# Designing a nanobody against a Fusobacterium tetratricopeptide repeat protein

The target is a tetratricopeptide repeat protein from Fusobacterium necrophorum, possibly a single domain of it: MNKAIDLADDIVSVTQAYCILGEYYFIHRNYQEAFSCFSWILDRAEDLEEEFDDLLSEEINRADVLLELMERYSLHG

The starting binder is a nanobody (VHH) of 122 residues: EVQLQASGGGFVQPGGSLRLSCAASGSSLRRYTVGWFRQAPGKEREFVSAIRSGSSSPSYYADSVKGRFTISRDNSKNTVYLQMNSLRAEDTATYYCAPVNKKDFTPRYDYWGQGTQVTVSS

The two are predicted to dock like this:
């Protein structure tokens, strides 16, 4: 787990950190690590939407788009 | 909005088995609770089964299919399956899959797609 994620105090901050870290890994072609970050968010998306409404919608949608893109084009780490 | 396509229907004798697939494009099914529904001619569309999002993915069944049908999810293939065993004539219907609200399994959207026909006849 990345150190930035370990320092986050609450689920909102953790989710935002996973999104940022996932994008960082994606840009640097570390697709296995990017997939793990985005999967963490997407596994919890319904619960995040229920508790926080649209607060994290950008993070959830970003994870969705990038994870689906990696699967569609068979991008691997 | 996510678009789901059901497939895998066909003709089968009573007591037979079929596996239906629900595939998505443009979005990861991992984030959605997915439900299966069916509609026979002249009848209202009815709930069949649902599977929650996430890694544990709890599953739920209508009483009429419990013990005979199994819903499952393969996130690596972006697909939800409905394994139908011990099929009966009353299972004959067009089957649809849709993203649903996790609390009550009502459809999230007004769109249903084409569905896939299952016919159980001797």
């Amino acid at each position: 787990m990345n150190k930035a994620i370990d320092l986050a105090d609450d689920i909102v901050s953790v989710t935002q950190a996973y999104c940022i870290l996932g994008e960082y890994y994606f840009i640097h072609r570390n697709y296995q690590e990017a997939f793990s970050c985005f999967s963490w968010i997407l596994d919890r998306a319904e619960d995040l939407e229920e508790e926080f409404d649209d607060l994290l919608s950008e993070e959830i949608n970003r994870a969705d788009v990038l994870l689906e893109l990696m699967e569609r084009y068979s991008l691997h780490g | 909005e996510v678009q789901l396509q059901a497939s895998g229907g066909g003709f089968v004798q009573p007591g037979g088995s079929l596996r239906l697939s629900c595939a998505a494009s443009g979005s990861s099914l991992r984030r959605y609770t997915v439900g299966w529904f069916r509609q026979a001619p002249g009848k209202e569309r009815e709930f069949v089964s649902a599977i929650r999002s996430g890694s544990s993915s709890p599953s739920y069944y209508a009483d009429s299919v419990k013990g005979r049908f199994t819903i499952s999810r393969d996130n690596s293939k972006n697909t939800v399956y409905l394994q139908m065993n011990s099929l009966r004539a009353e299972d004959t219907a067009t089957y649809y899959c849709a993203p649903v609200n996790k609390k009550d399994f009502t459809p999230r959207y007004d769109y249903w797609g084409q569905g896939t026909q299952v016919t159980v006849s001797s």

The site is helical and strongly acidic. Target Asp43, Glu46, Asp47, Glu49, Glu50, Asp64, Glu68 and Glu71 supply negative charge, while Leu42, Ile60 and Leu67 offer nonpolar surface. The nanobody meets it with its three variable loops, CDR1, CDR2 and CDR3. Numbering runs sequentially along each chain and follows no antibody scheme.

Every structure and binding outcome here is a computer prediction, and none is measured. Each step makes one or more substitutions in the baseline, the best design so far, and is compared with it.

## CDR1 and the acidic surface

The first step changes binder Ser28, Arg30 and Ser55 to His, and predicted binding is greatly weakened relative to the baseline. Ser28 originally hydrogen bonds to target Asp64, Arg30 forms a salt bridge with Asp43, and Ser55 grazes Asp43. The variant has no reliable modelled placement. Mostly neutral histidine may replace arginine poorly here, but the three effects cannot be separated.

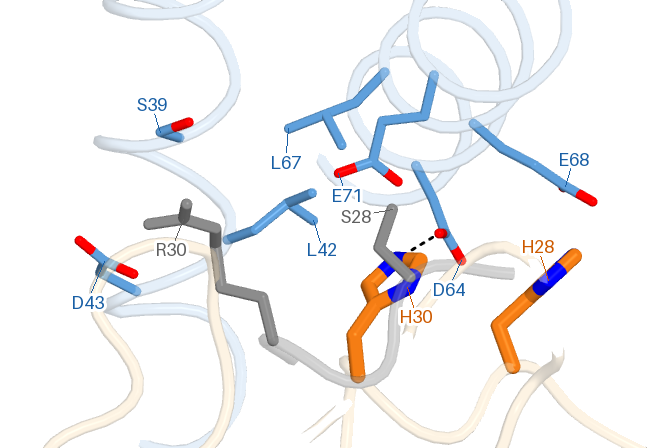
Binder Arg30 to His and Ser28 to His near target Asp43 and Asp64, with old side chains gray, new ones orange and target residues blue. Only one of the repeated predictions is pictured each time, with dashes for its possible hydrogen bonds; the description keeps to bonds found in a majority of the models.

Binder Thr33 to Lys is predicted to strongly disfavor complex formation. Threonine hydrogen bonds to target Glu46 through both backbone and side chain, whereas the lysine variant finds no dependable position. A positive charge seems a natural partner for glutamate, but lysine may be too long for such a close contact.

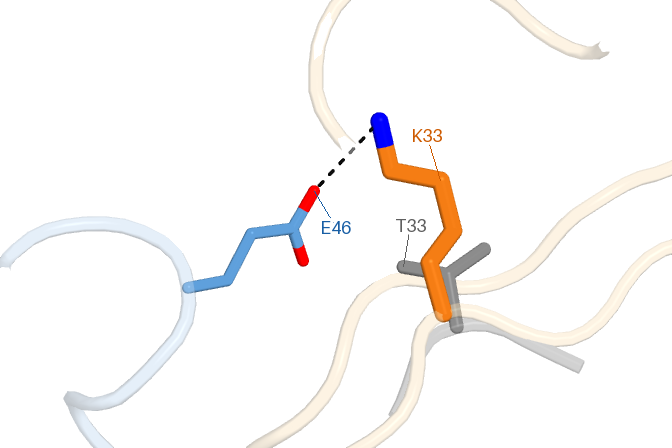
Binder Thr33 to Lys beside target Glu46.

## CDR2, CDR3 and their neighbors

The expected effect of binder Ser53 to Gly, Asn101 to Ser and Lys103 to Asn together is that binding gets stronger. Position 53 gives up its hydrogen bond to target Glu46, position 103 trades a salt bridge with Glu50 for a hydrogen bond, and position 101 makes no lasting contact either way. Meanwhile, binder Arg52 gains a salt bridge with Asp47. Glycine may give CDR2 room to settle, although no single substitution can take the credit. All three enter the baseline.

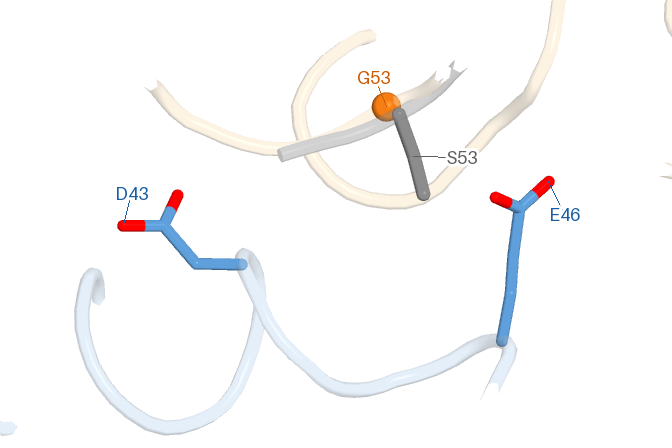
Binder Ser53 to Gly near target Asp43 and Glu46.

With binder Ser28 to Tyr, Ser55 to Thr and Phe105 to Leu, predicted binding falls far below the baseline. Before the change, the Ser28 backbone bonds to target Asp64, Ser55 brushes Asp43 and Phe105 has no persistent target contact. Afterwards the complex cannot be modelled with confidence, so the contacts identify no culprit.

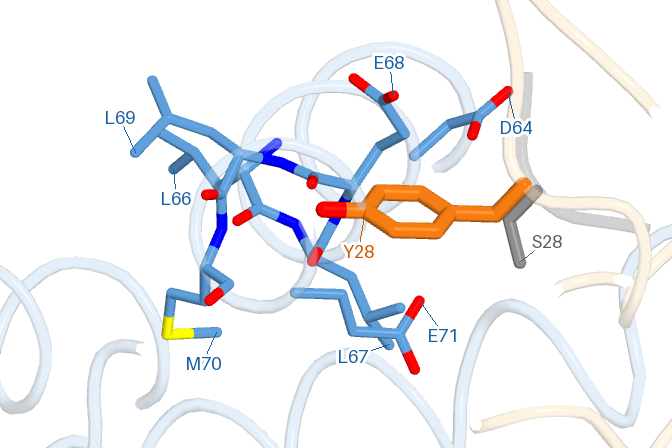
Binder Ser28 to Tyr, with the variant laid onto the earlier design's pose, near target Asp64, Leu67, Glu68 and Glu71.

Binder Ser55 to Thr alone strongly disfavors the complex in the prediction, and no reliable arrangement emerges. Serine's faint contact with target Asp43 does little to explain this. Threonine's extra methyl group might alter the loop's preferred shape. Whatever the cause, this substitution could account for the previous result by itself.

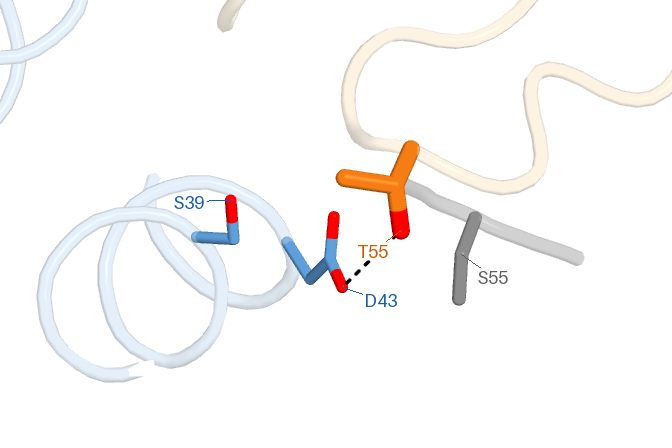
Binder Ser55 to Thr near target Ser39 and Asp43.

## CDR1 from Asp43 to Glu71

The computed effect of binder Arg30 to Phe is that binding gets much weaker. Arginine lies against target Ser39, Leu42 and Asp43 and pairs with the Asp43 charge; the phenylalanine variant has no trustworthy placement. A ring could in principle cover Leu42, but it offers no hydrogen bond to the neighboring carboxylate.

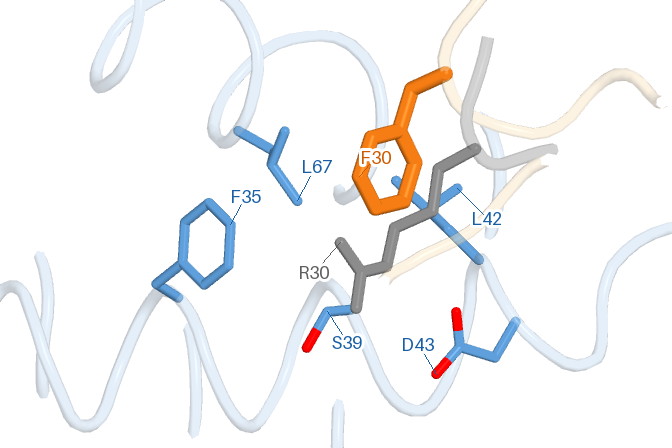
Binder Arg30 to Phe near target Ser39, Leu42 and Asp43.

For binder Thr33 to Ser, predicted binding is sharply weakened relative to the baseline. Serine retains the hydroxyl that bonds to target Glu46, yet the model no longer places the binder with confidence. Threonine's methyl group may help orient that hydroxyl or support the loop.

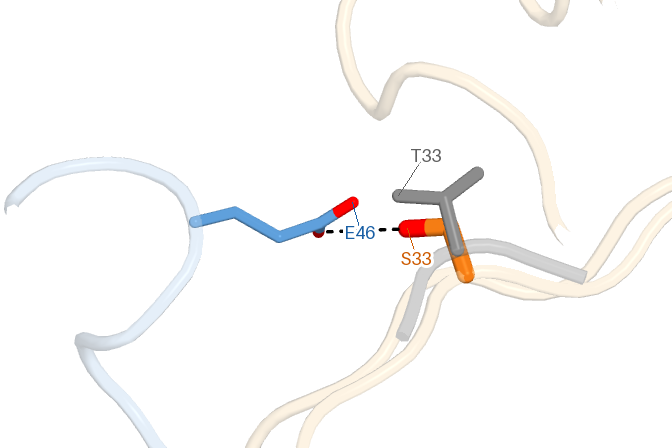
Binder Thr33 to Ser beside target Glu46.

Binder Ser28 to Tyr on its own is expected to disfavor complex formation, though less severely. Tyrosine keeps the backbone hydrogen bond to target Asp64 and reaches Leu42, Leu67, Glu68 and Glu71. However, binder Arg30 loses its close packing with Ser39, Leu42 and Asp43, gaining a hydrogen bond to Ser39 instead. The ring may disturb its neighbor while bringing no charge to complement the glutamates.

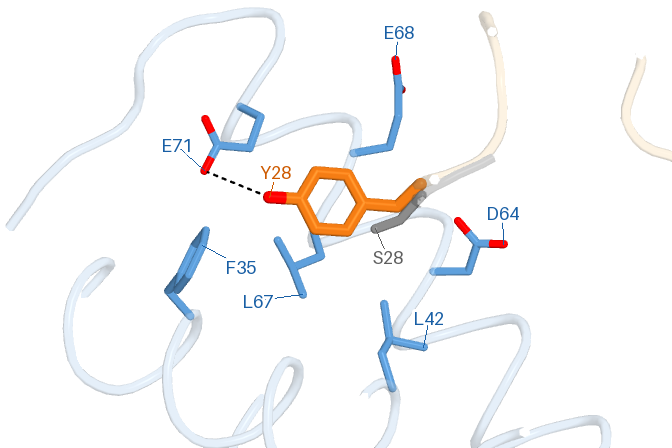
Binder Ser28 to Tyr among target Leu42, Asp64, Leu67, Glu68 and Glu71.

The predicted effect of binder Ser27 to Gln is that binding gets far weaker. Serine hydrogen bonds to target Asp64, and with glutamine the binder's position becomes uncertain. Glutamine can also donate a hydrogen bond, but its greater length may not suit the spacing.

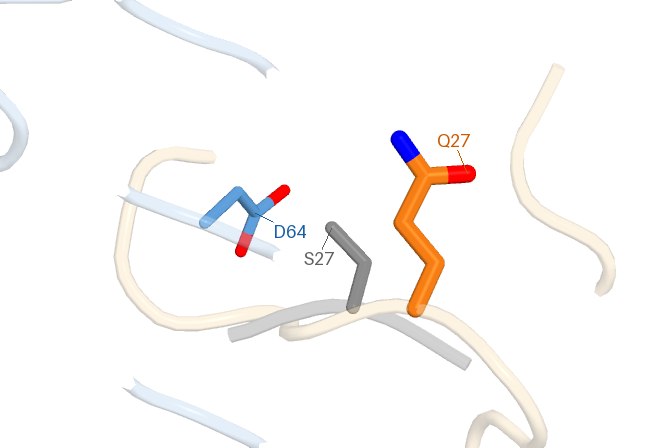
Binder Ser27 to Gln beside target Asp64.

With binder Arg31 to Val, computed binding drops steeply from the baseline. Arginine forms salt bridges with target Glu49 and Asp64, hydrogen bonds to Asn61 and rests against Leu42. The valine variant yields no credible complex, plausibly because a short nonpolar side chain can neither span these residues nor offset their charge.

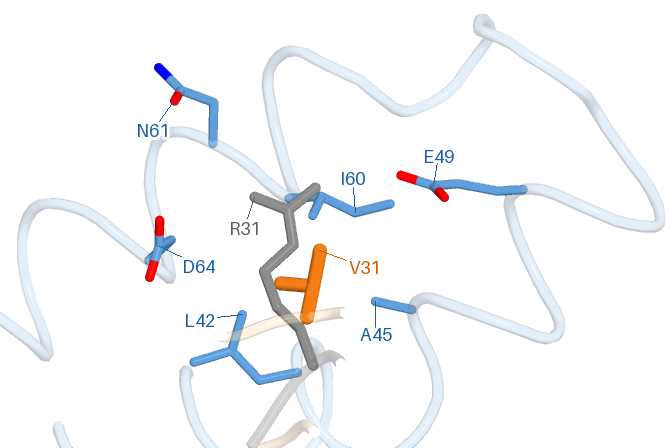
Binder Arg31 to Val near target Leu42, Glu49, Asn61 and Asp64.

Together, binder Ser28 to Tyr, Ser55 to Thr and Pro58 to Glu are predicted to strongly disfavor the complex. Here the binder shifts. Tyr28 touches target Asp64, Val65 and Glu68 without the old backbone bond, Thr55 hydrogen bonds to Asp43, and position 58 still has no stable contact. Binder Arg30 leaves Ser39 and Leu42 for Leu67 and Glu71, and Ser27 loses Asp64. New contacts in a displaced pose need not repay the ones given up.

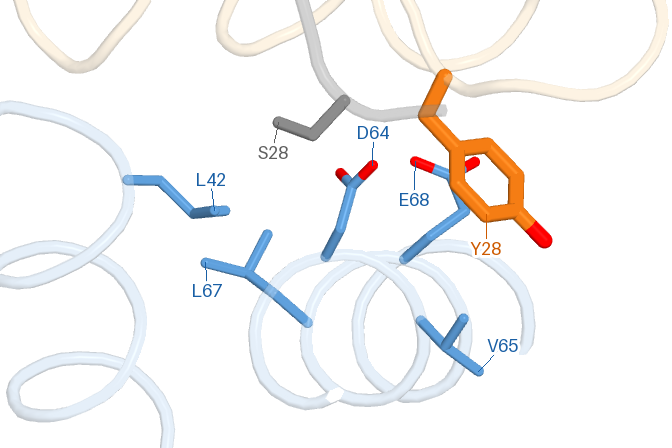
Binder Ser28 to Tyr near target Asp64, Val65 and Glu68.

The expected effect of binder Thr33 to Leu is that binding gets much weaker. Leucine lacks the hydroxyl that bonds to target Glu46, and the model cannot settle on a placement. Taken with lysine and serine, this suggests that the position needs both threonine's hydroxyl and its compact, branched shape.

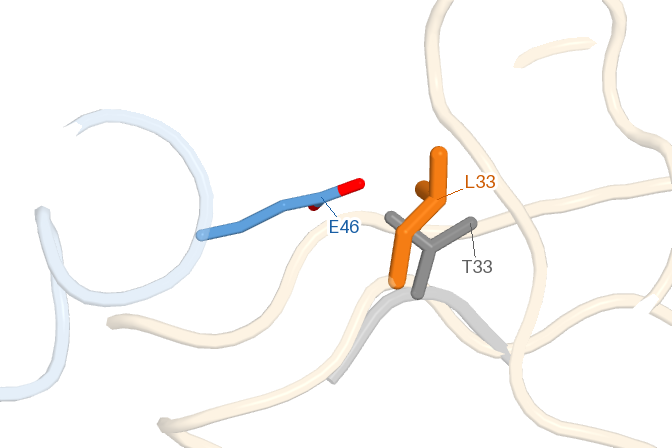
Binder Thr33 to Leu beside target Glu46.

For binder Ser28 to Arg, predicted binding is improved relative to the baseline. Arginine preserves the backbone bond to target Asp64, stretches along Leu42, Leu67 and Glu71, and forms a salt bridge with Glu68. Binder Arg30 loses some packing against Asp43 but keeps its salt bridge. Tyrosine reaches much the same patch, so arginine's advantage probably lies in its charge and flexibility. Arg28 joins the baseline.

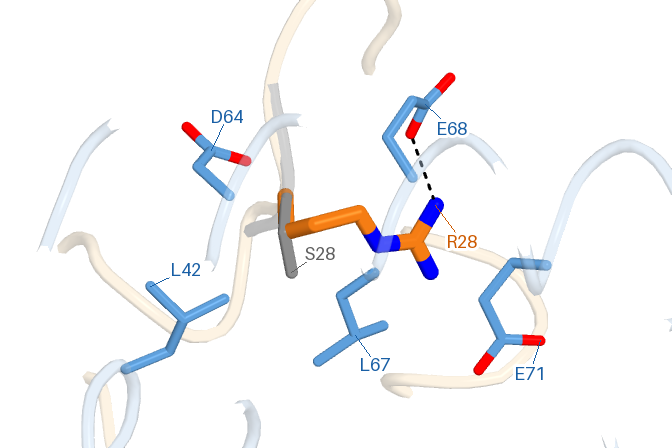
Binder Ser28 to Arg among target Leu42, Asp64, Leu67, Glu68 and Glu71.

## The loops around Asp43 and Glu46

Binder Thr33 to Ser, Ser55 to Thr and Ser57 to Asn together strongly disfavor the modelled complex. The binder shifts, with Ser33 only skimming target Glu46 where threonine makes hydrogen bonds. Thr55 bonds to Asp43 and meets Phe35 and Ser39, while position 57 has no steady partner before or after. Binder Ser27 and Arg28 lose their hydrogen bonds to Asp64. As before, Thr55 engages Asp43 in a pose that loosens the original CDR1 contacts.

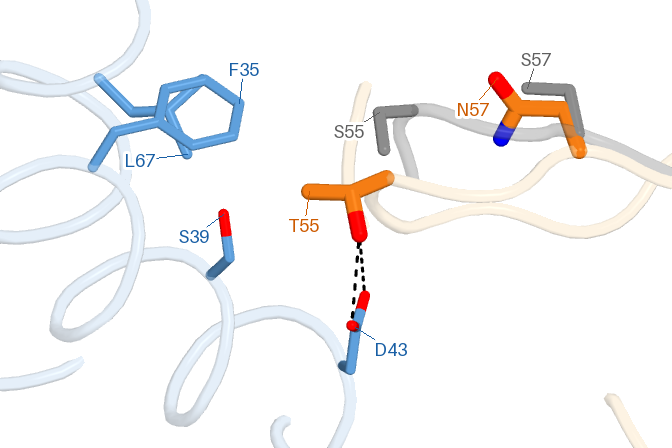
Binder Ser55 to Thr and Ser57 to Asn, with the old binder laid onto the new pose, near target Phe35, Ser39 and Asp43.

The predicted effect of binder Arg30 to Phe, now alongside Arg28, is again that binding gets far weaker. The salt bridge to target Asp43 is arginine's remaining contact, and the variant has no dependable pose. The nearby Arg28 evidently does not compensate for a ring here.

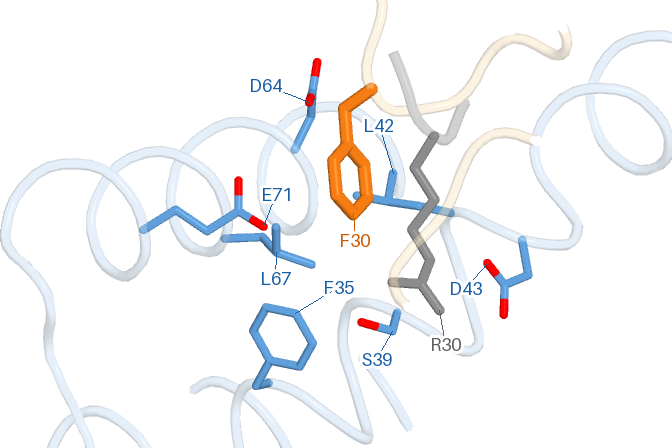
Binder Arg30 to Phe near target Leu42, Asp43 and Leu67.

With binder Arg30 to Gln, computed binding improves on the baseline. Glutamine replaces the salt bridge to target Asp43 with a hydrogen bond and nestles against Leu42. In CDR2, the backbones of binder Gly53 and Ser55 gain hydrogen bonds to Glu46 and Asp43, respectively. Position 30 thus appears to need a flexible hydrogen bond donor more than a charge, and the shorter side chain may let CDR2 approach. Gln30 is carried forward.

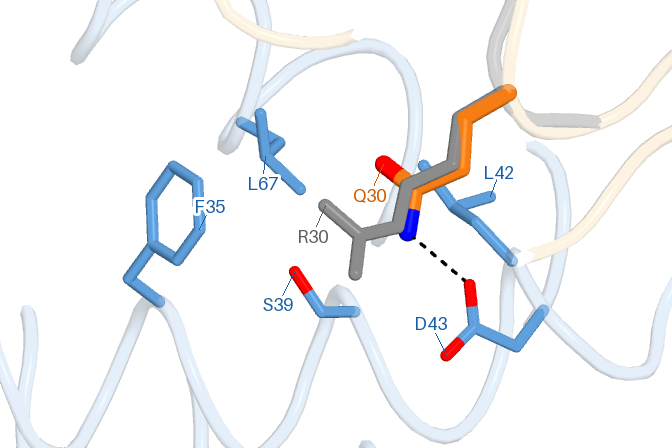
Binder Arg30 to Gln near target Leu42 and Asp43.

## Arginines and their acidic partners

Binder Arg31 to Leu is expected to strongly disfavor complex formation, and the model offers no convincing placement. Leucine could suit target Leu42, but it cannot reproduce arginine's bonds to Glu49, Asn61 and Asp64. Like valine, it points to the polar tip as the feature that matters.

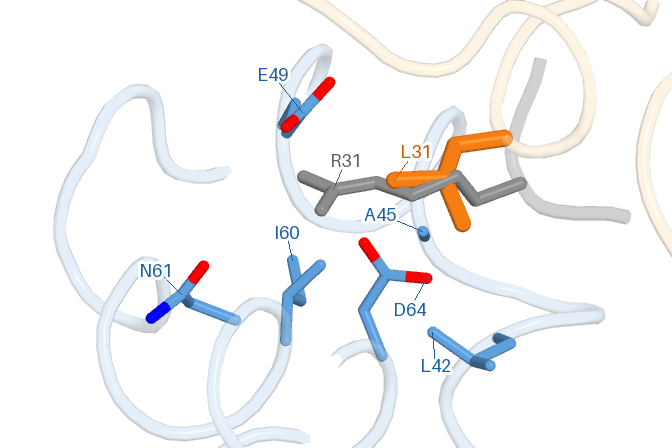
Binder Arg31 to Leu near target Leu42, Glu49, Asn61 and Asp64.

The computed effect of binder Arg31 to Trp, Asn103 to Asp and Arg108 to Lys is that binding gets much weaker, with no reliable pose. Trp31 removes the charge between target Glu49 and Asp64, Asp103 puts an acid where asparagine bonds to Glu50, and Lys108 shortens a salt bridge partner of Glu49. Any could contribute, though the other results at position 31 make losing that arginine a sufficient explanation.

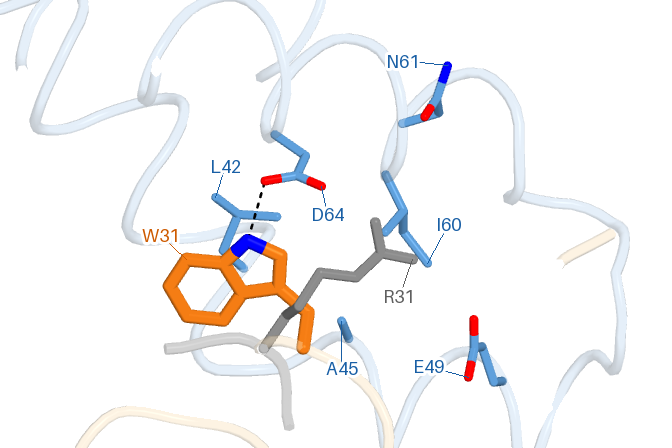
Binder Arg31 to Trp near target Leu42, Glu49, Asn61 and Asp64.

For binder Arg28 to Ser, Arg52 to Glu and Asn103 to Lys, predicted binding is greatly weakened relative to the baseline, and the placement is uncertain. Ser28 gives up the salt bridge with target Glu68, Lys103 replaces a hydrogen bond partner of Glu50, and Glu52 reverses a charge paired with Glu46 and Asp47. Since Ser28 and Lys103 both occur in the starting design, repulsion at position 52 is a reasonable suspect, but it is not tested alone.

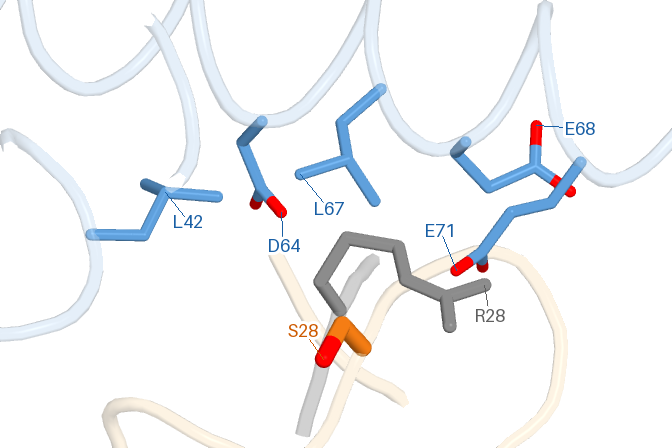
Binder Arg28 to Ser near target Leu42, Asp64, Leu67, Glu68 and Glu71.

## The whole interface

The best design overall carries Ser28 to Arg, Arg30 to Gln, Ser53 to Gly, Asn101 to Ser and Lys103 to Asn. It is predicted to bind far better than the start, with a confidently modelled interface.

Its sequence is: EVQLQASGGGFVQPGGSLRLSCAASGSRLQRYTVGWFRQAPGKEREFVSAIRGGSSSPSYYADSVKGRFTISRDNSKNTVYLQMNSLRAEDTATYYCAPVSKNDFTPRYDYWGQGTQVTVSS

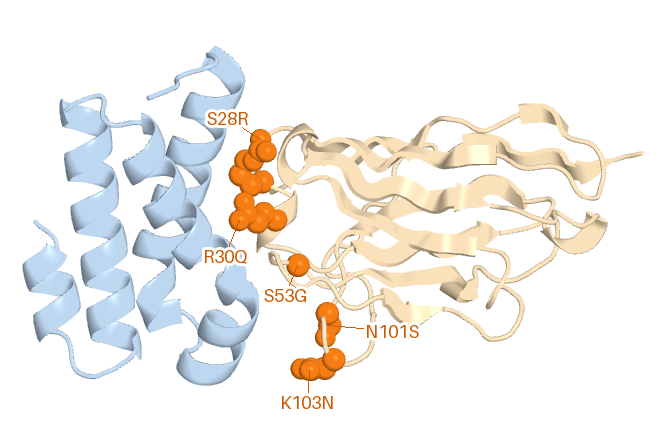
The final complex, with the target pale blue, the binder pale orange and side chains that differ from the start as orange spheres.

The predictions favor a binder that meets this acidic surface with well-placed positive charges and closely fitted hydrogen bonds. In CDR1, they favor arginine at 31 to span target Glu49 and Asp64, and arginine at 28 to cover Leu42 and Leu67 and reach Glu68. Beside these, they prefer a small serine at 27 for Asp64, a flexible glutamine at 30 for Asp43, and threonine at 33 for Glu46.

In CDR2, the favored design has small residues, Gly53 and Ser55, whose backbones bond to target Glu46 and Asp43. Binder Arg52, Lys102 and Arg108 pair with the acidic run of Glu46, Asp47, Glu49 and Glu50, and Asn103 bonds to Glu50. Of these positions, only 55 is tested alone, so the others rest on weaker evidence.

The predictions argue against nonpolar residues at 31, aromatic rings at 28 or 30, and probably new acids facing the site. They also warn against seemingly mild changes, such as serine at 33 or threonine at 55. Added charge or contact is favored only when it fits the space and preserves the CDR1 bonds to target Glu46 and Asp64.